# Designing a minibinder against a Staphylococcus pettenkoferi protein

The target is the pyrroline-5-carboxylate reductase dimerization domain-containing protein of Staphylococcus pettenkoferi.

Target sequence: MLIVPKEATKNIIKNVVQFINNDTTLVSIVPSLSIDELESDVLQDQHIVSLYPNTTVEIHKGIIGYVNNSHVDEELIYSLLRPLGKLFKINKNEAEIFSTVSGCGPAIVDLFIESLSDGAVLNGMNRALSYELMPEMIIGAAQLLKVSNQHPGIIKDKVCSPGGHTIKAIHTLEKHAFRYTLSDAINSVND

Starting binder sequence: SPEDKHLNIFIDPKREVSMALSDTSKPVKIKSDEEFYKAFILFVRFSNNGDEEALKELRKLLS

Here is the predicted structure of the unmutated complex.
């Protein structure tokens, strides 16, 4: 993680102000300054957007948070960025945790895929097949959640037949504190 | 590092787009959507993953 003095950032912004006017929208990606601090360092009525994208933008499946001041036309943000992925309007106090989840999340999913693959291989699946299967299964599960608009616990219970293999797998995950493991993985990034 | 590297995008009312890295002096006009998304993606690779080759390529694009 790069830690940069705010004073150096303020000087850089002051240097670029000479190239803008009040009608210019300043869009800053992963700024070291909050939107309130950016506003205090430029013209009071400056149109300002702070962006918090993650690396999956490179395949146009990005997760892009944005925070804007009251002067910004949000259609501008959407028209500019919607080809890169999904846009999320967030509160300024959510920016750090949003960035943590969207930035670290892909690696957590990759480790999850690797773990499931090992389980499948232990039980006779070809390794190459397992790496083809697990991403598709995850995509399907995530899309099912989105289109159903239901709580994920309800979706999970619908596939947990009495005494079936799924509830046995879930029980094993609960035995090993799966919920705490994931929540603490997210929590620990900010230590 | 004493320098904060972030990407600034300047959009005027006619939707002309310029970009500058925070450590350079002058915005560069972006001439196409493809150029915009390439620059954006290169910066995110650097910012999120420390990909120094992406930053080097971005500096060439914005030179």
């Amino acid at each position: 993680m790069l830690i940069v003095p705010k004073e150096a950032t303020k000087n850089i912004i002051k240097n670029v102000v000479q190239f803008i006017n009040n009608d210019t929208t300043l869009v800053s990606i992963v700024p070291s300054l909050s939107i309130d601090e950016l506003e205090s360092d430029v013209l009071q009525d400056q149109h300002i957007v702070s962006l918090y994208p993650n690396t999956t933008v490179e395949i146009h499946k990005g997760i892009i948070g944005y925070v804007n001041n009251s002067h910004v036309d949000e259609e501008l943000i959407y028209s500019l960025l919607r080809p890169l992925g999904k846009l999320f309007k967030i509160n300024k106090n959510e920016a750090e945790i949003f960035s943590t989840v969207s930035g670290c999340g892909p690696a957590i999913v990759d480790l999850f895929i690797e773990s499931l693959s090992d389980g499948a291989v232990l039980n006779g699946m070809n390794r190459a097949l397992s790496y083809e299967l697990m991403p598709e299964m995850i995509i399907g599960a995530a899309q099912l959640l989105k289109v159903s608009n239901q709580h994920p616990g309800i979706i999970k219970d619908k596939v947990c037949s009495p005494g079936g293999h799924t509830i046995k797998a879930i029980h094993t995950l609960e035995k090993h504190a799966f919920r705490y493991t994931l929540s603490d993985a997210i929590n620990s990034v900010n230590d | 590092s004493p320098e904060d590297k972030h990407l600034n995008i300047f959009i005027d009312p006619k939707r002309e787009v310029s970009m500058a890295l925070s450590d350079t002096s002058k915005p560069v006009k972006i001439k196409s959507d493809e150029e915009f998304y390439k620059a954006f993606i290169l910066f995110v690779r650097f910012s999120n993953n420390g990909d120094e080759e992406a930053l080097k390529e971005l500096r060439k694009l914005l030179s």

All structures and effects on binding described here are computed, and none has been tested by experiment.

## 1. Leu7Gln

Leu7Gln is predicted to be deleterious relative to the reference, the best design so far, which here is the starting binder. Leu7, in the binder's first strand, packs against target Ile29 and pairs with it through a backbone hydrogen bond. Glutamine keeps no steady contact, the binder shifts, and its Asn8 loses hold of target Leu26 and Ser28. A polar amide probably makes a poor partner for isoleucine, and the edit is dropped.

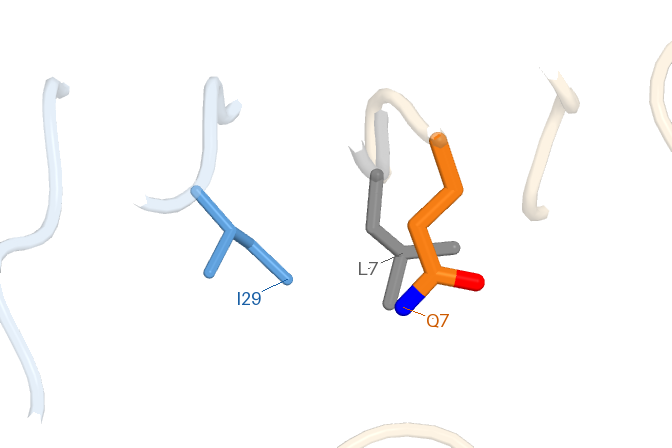
Leu7Gln beside target Ile29, with the old side chain in gray, the new one in orange and target residues in blue. Only one of the repeated predictions is pictured each time, with dashes for its possible hydrogen bonds; the text counts only contacts that most of the models share.

## 2. Phe10Leu

With Phe10Leu, predicted binding is improved. Phe10, on the same binder strand, rests against target Val16, Ile20, Thr24 and Leu26. Leucine keeps all of these but Leu26. Nearby, binder His6 and Asn8 gain hydrogen bonds to the backbone of target Ile12, and His6 meets target Val30, although binder Ile9 stops packing on target Ile29. A smaller hydrophobic side chain may let the strand settle more comfortably. This mutant becomes the reference.

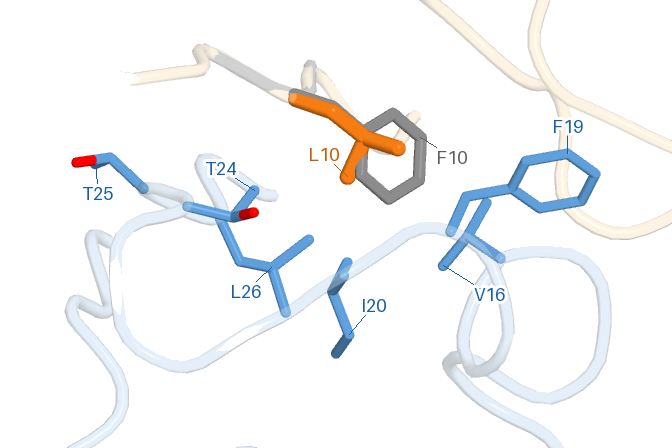
Phe10Leu with target Val16, Phe19, Ile20, Thr24, Thr25 and Leu26.

## 3. Leu7Tyr

Leu7Tyr is expected to hurt. Tyrosine lies against target Val4 and Pro31, giving up both the packing and the backbone bond that leucine makes with target Ile29. The binder moves, and its His6 and Asn8 lose their bonds to target Ile12. Taken with the glutamine result, this suggests that leucine's shape and nonpolar surface help hold the paired strands together. Leu7 stays.

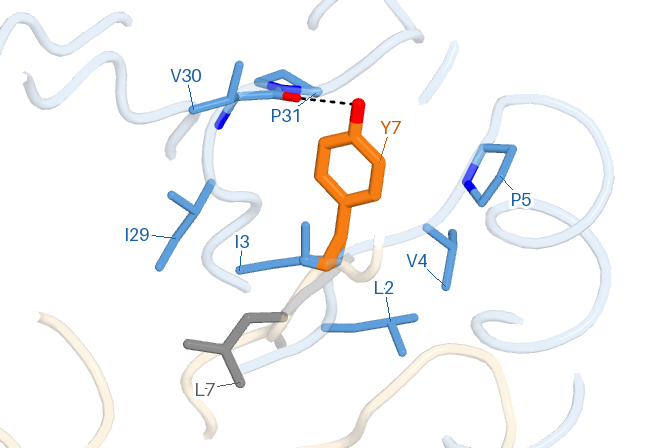
Leu7Tyr with target Ile29 and its surroundings, including Val4 and Pro31.

## 4. Arg15Glu

Arg15Glu is predicted to be neutral. Arg15, in the binder's second strand, leans on Leu76 in a target helix, while the shorter glutamate makes no lasting contact. Since the charge is also reversed without evident cost, this contact appears to contribute little. The reference keeps arginine.

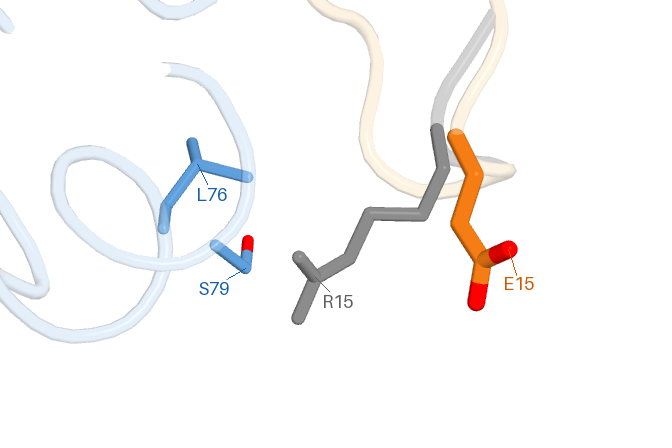
Arg15Glu near target Leu76 and Ser79.

## 5. Leu7Met + Phe40Gly

The predicted effect of Leu7Met + Phe40Gly is negative. Met7 preserves the backbone bond to target Ile29 but no longer packs against it. Phe40, in the binder's first helix, covers a hydrophobic patch formed by target Ile29, Leu51, Pro53, Leu81 and Leu84, and glycine leaves all of this packing behind. Glycine also tends to destabilize helices. Removing the ring is a plausible main cause, but the edits are not tested separately. Neither is kept.

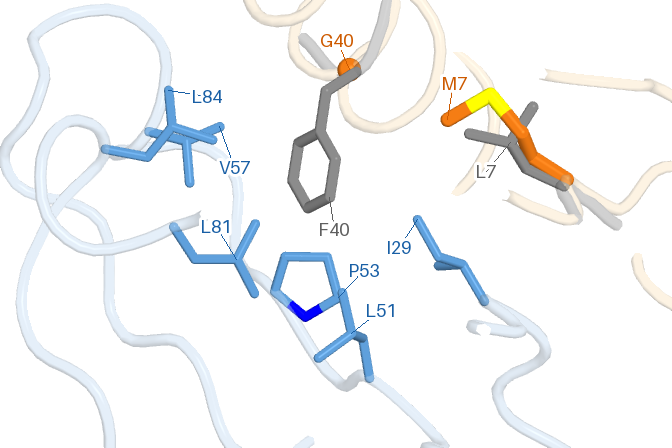
Leu7Met + Phe40Gly with target Ile29, Leu51, Pro53, Val57, Leu81 and Leu84.

## 6. Leu10Glu + Val17Lys

Predicted binding is sharply reduced by Leu10Glu + Val17Lys. Glu10 still reaches target Ile20 and Thr24 but loses Val16. In the binder's second strand, Lys17 packs against target Leu80, which valine only grazes. The binder shifts, and its His6 and Asn8 again lose their bonds to target Ile12. Both edits put a charge against nonpolar surface, where shedding water is costly, so either or both could be responsible. Both are discarded.

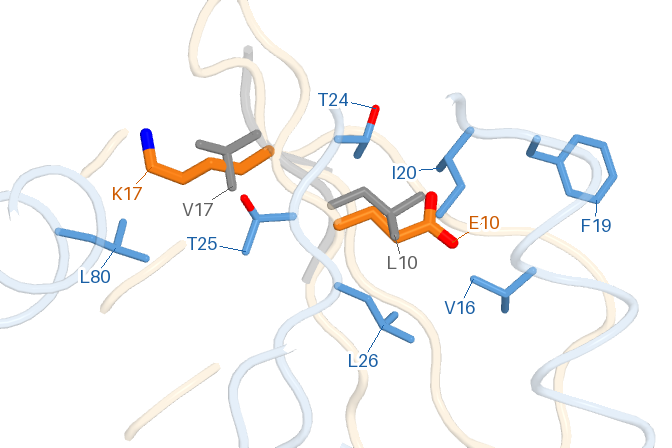
Leu10Glu + Val17Lys among target residues including Val16, Ile20, Thr24 and Leu80.

## 7. Arg45Leu + Asn48Gln

Arg45Leu + Asn48Gln is predicted to be beneficial. Both positions lie in the binder's first helix. Arg45 forms a salt bridge with target Glu58, whereas leucine gives up that bridge, still packs against Glu58 and adds contact with target Thr55. Gln48 does what asparagine does, bonding to the backbone of target Pro53 and resting on Thr55.

Salt bridges exposed to water are often worth little, so nonpolar packing may be a good exchange. The longer glutamine may also reach its partner more easily. The gain belongs to the pair, and both edits join Leu10 in the new reference.

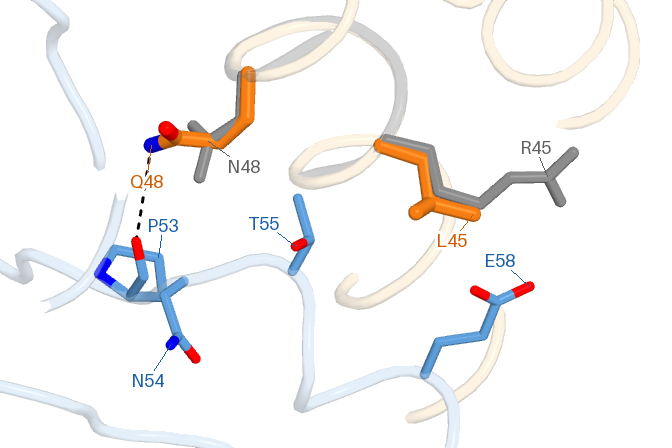
Arg45Leu + Asn48Gln with target Pro53, Asn54, Thr55 and Glu58.

## 8. Phe40Leu + Ile41Ser

Phe40Leu + Ile41Ser reduces predicted binding. Leu40 keeps target Ile29, Pro53 and Leu84 but falls short of Leu51 and Leu81. On the same binder helix, Ile41 packs against target Val57, Glu58 and Leu84, which serine hardly reaches. Shrinking both side chains probably leaves this largely hydrophobic surface underfilled, though their shares of the loss are unknown. The reference stands.

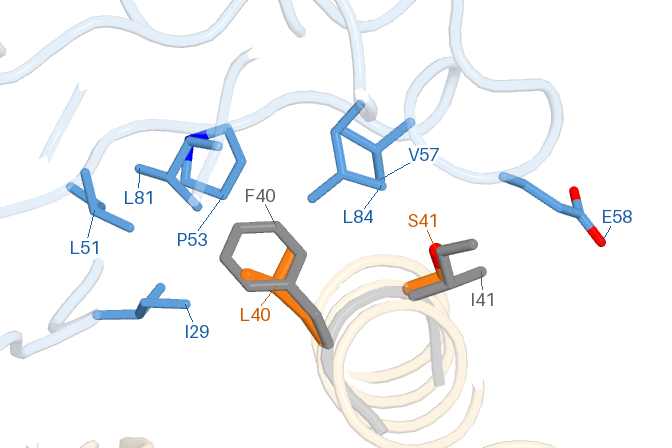
Phe40Leu + Ile41Ser with target Ile29, Leu51, Pro53, Val57, Glu58, Leu81 and Leu84.

## 9. Ile41Glu

For Ile41Glu, the predicted effect is negative. Glutamate retains isoleucine's contacts with target Val57, Glu58 and Leu84 and adds a hydrogen bond to target His60. However, it places a carboxylate against hydrophobic side chains and near another negative charge, which likely costs more than the bond returns. Touching the same residues does not guarantee suitable chemistry, and Ile41 is retained.

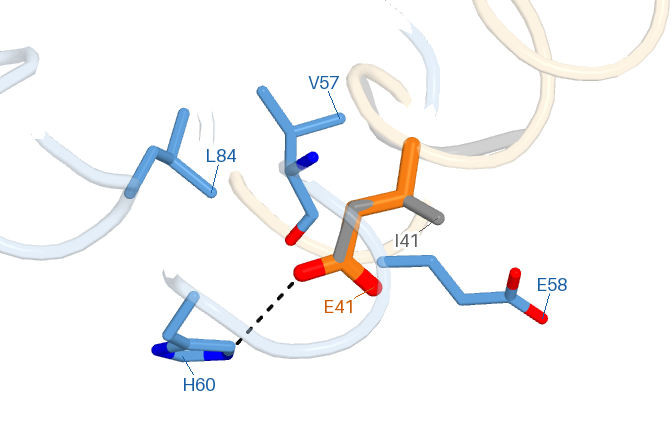
Ile41Glu with target Val57, Glu58, His60 and Leu84.

## 10. Tyr37Met

Tyr37Met leaves predicted binding unchanged. Tyr37, in the binder's first helix, lies against target His60, Pro83 and Leu84. Methionine keeps His60 and Leu84, so a flexible nonpolar chain seems an adequate substitute for the ring. With no clear gain, the edit is not adopted.

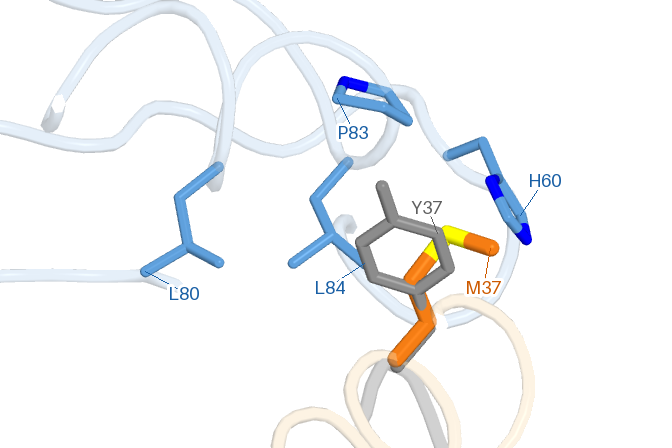
Tyr37Met with target His60, Leu80, Pro83 and Leu84.

## 11. Asn49Leu

No appreciable change in binding is predicted for Asn49Leu. Asn49, farther along that binder helix, only brushes target Thr55. Leucine packs against it, but binder Leu45 loses its own contact there, so one leucine may simply be standing in for the other. A new bond from binder Tyr37 to the backbone of target Leu80 brings no net gain either. Asn49 remains.

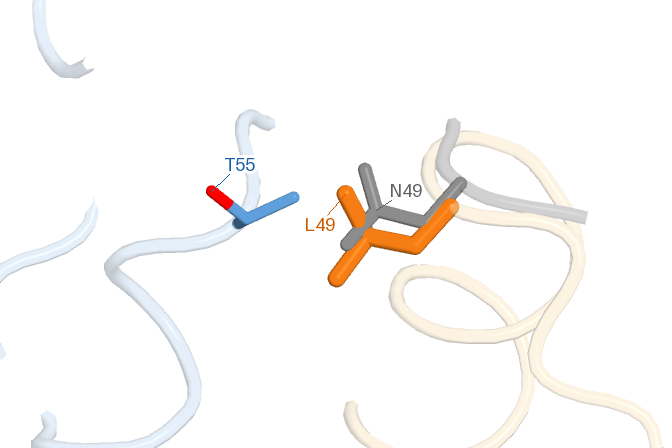
Asn49Leu beside target Thr55.

## 12. Ala20His

Ala20His is predicted to be neutral. Ala20, in the binder's second strand, scarcely meets target Asn15 and Val16, while histidine packs against Val16. Binder His6 and Ser22 also gain packing on target Ile13 and Ile12, respectively. Against this, hydrogen bonds are lost from binder His6 and Asn8 to target Ile12, and from binder Leu21 to target Asn15. Gains and losses appear to cancel, and alanine stays.

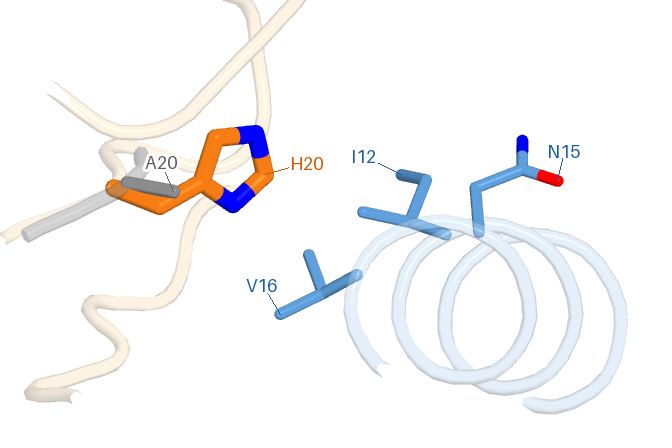
Ala20His with target Ile12, Asn15 and Val16.

## 13. Thr24Ser

With Thr24Ser, predicted binding is unchanged. This binder loop residue hydrogen bonds to target Asn15 through both backbone and side chain, and serine does the same. The hydroxyl survives the edit, and threonine's methyl group seems dispensable. The reference is not altered.

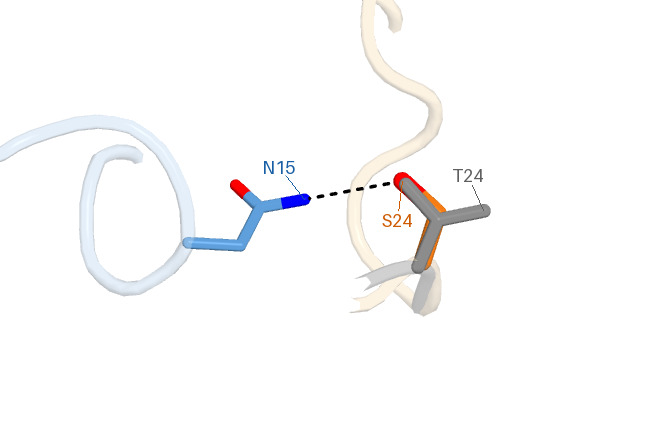
Binder edit Thr24Ser beside target Asn15.

## 14. Asp33Glu + Glu57Lys

Asp33Glu + Glu57Lys is expected neither to help nor to hurt. These positions, in the binder's first and second helices respectively, make no steady contact with the target before or after editing, which probably explains the tolerance. The bond between binder Tyr37 and target Leu80 appears again without evident benefit. Neither edit is carried forward.

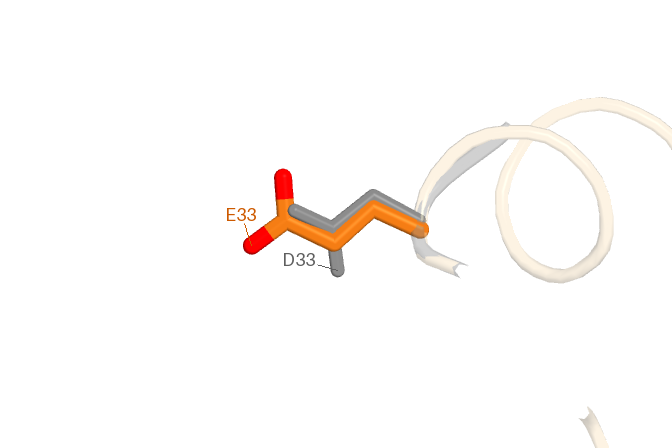
Asp33Glu, with no target residue close enough to be drawn.

## 15. Leu10Val

The predicted effect of Leu10Val is neutral. In the current reference, binder Leu10 touches target Val16, Phe19, Ile20 and Thr24, while valine reaches only Val16 and Ile20. These may be the partners that matter most, and valine's natural preference for strands could offset the lost packing. Either aliphatic residue appears to serve, and leucine is kept.

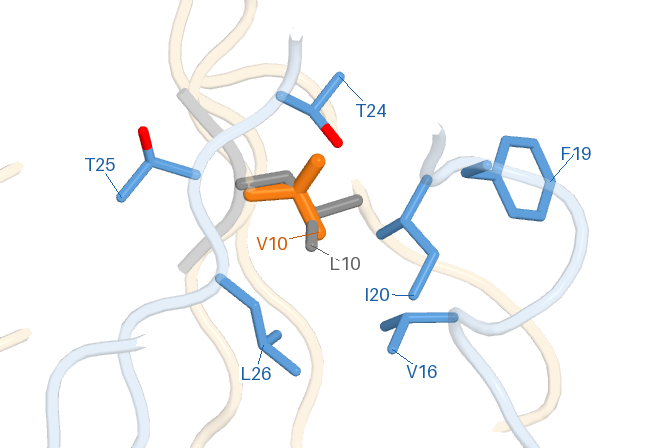
Leu10Val with target Val16, Phe19, Ile20, Thr24, Thr25 and Leu26.

## 16. Phe43Gln

Phe43Gln is predicted to be deleterious. Phe43, in the binder's first helix, packs against target Ile29, and so does glutamine. Elsewhere, binder Asn8 loses its bond to target Ser28, while binder Tyr37 gains one to the backbone of target Leu80. These contacts do not clearly explain the result, although an amide may shield isoleucine less well than an aromatic ring. Phe43 stays.

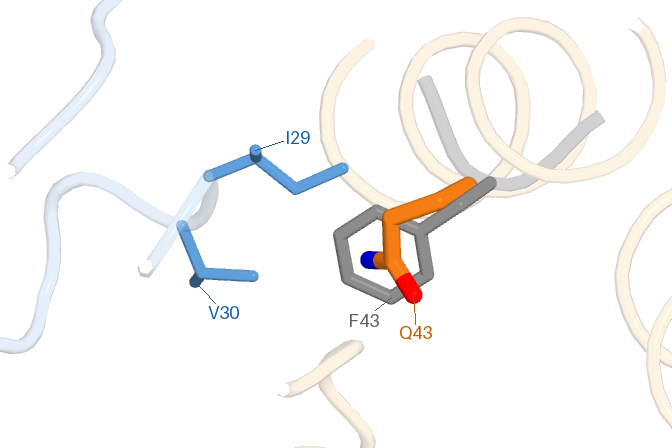
Phe43Gln with target Ile29 and Val30.

## 17. Asp33Glu + Tyr37Met

Predicted binding is unchanged by Asp33Glu + Tyr37Met. Glu33 just reaches target Pro83, where aspartate has no steady contact. Met37 here matches tyrosine's packing on target His60, Pro83 and Leu84. The result agrees with the earlier mutants at these positions on the binder's first helix, and neither edit is adopted.

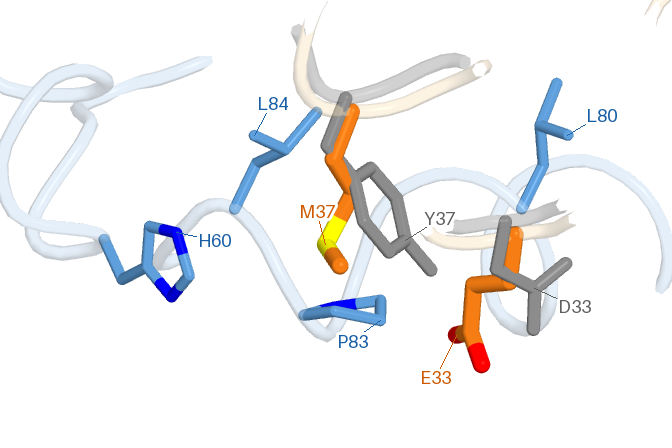
Asp33Glu + Tyr37Met with target His60, Leu80, Pro83 and Leu84.

## What the predictions favor

The best design is mutant 7, which carries Phe10Leu + Arg45Leu + Asn48Gln. Its modeled interface is confident, and its predicted binding is improved over the starting binder.

Final binder sequence: SPEDKHLNILIDPKREVSMALSDTSKPVKIKSDEEFYKAFILFVLFSQNGDEEALKELRKLLS

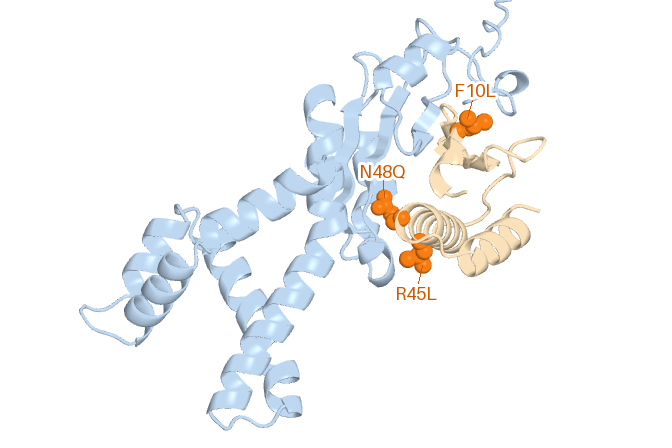
The final complex, with the target in pale blue, the binder in pale orange and the side chains that differ from the start as orange spheres.

The predictions favor a binder strand whose residues 7, 9 and 11 pair through their backbones with target Ile29, Val27 and Thr25. Leucine is preferred at binder position 7, and leucine or valine at position 10, facing target Val16 and Ile20.

Alongside this strand, the models favor a helix with large hydrophobic side chains: Phe40 over the target patch around Leu51, Pro53 and Leu84, Ile41 against target Val57, and Phe43 against target Ile29. Binder Leu45 and Gln48 together suit the surface around target Thr55, with the amide bonding to the target backbone and no salt bridge required. Binder positions 15, 20, 24, 33, 37, 49 and 57 tolerate the substitutions tried.

The predictions disfavor glutamine or tyrosine at binder position 7, glutamate at 41, glutamine at 43, shrinking 40 and 41 together, and charging 10 and 17 together. Throughout, they favor nonpolar side chains that fit the target's hydrophobic surface while leaving the strand pairing intact.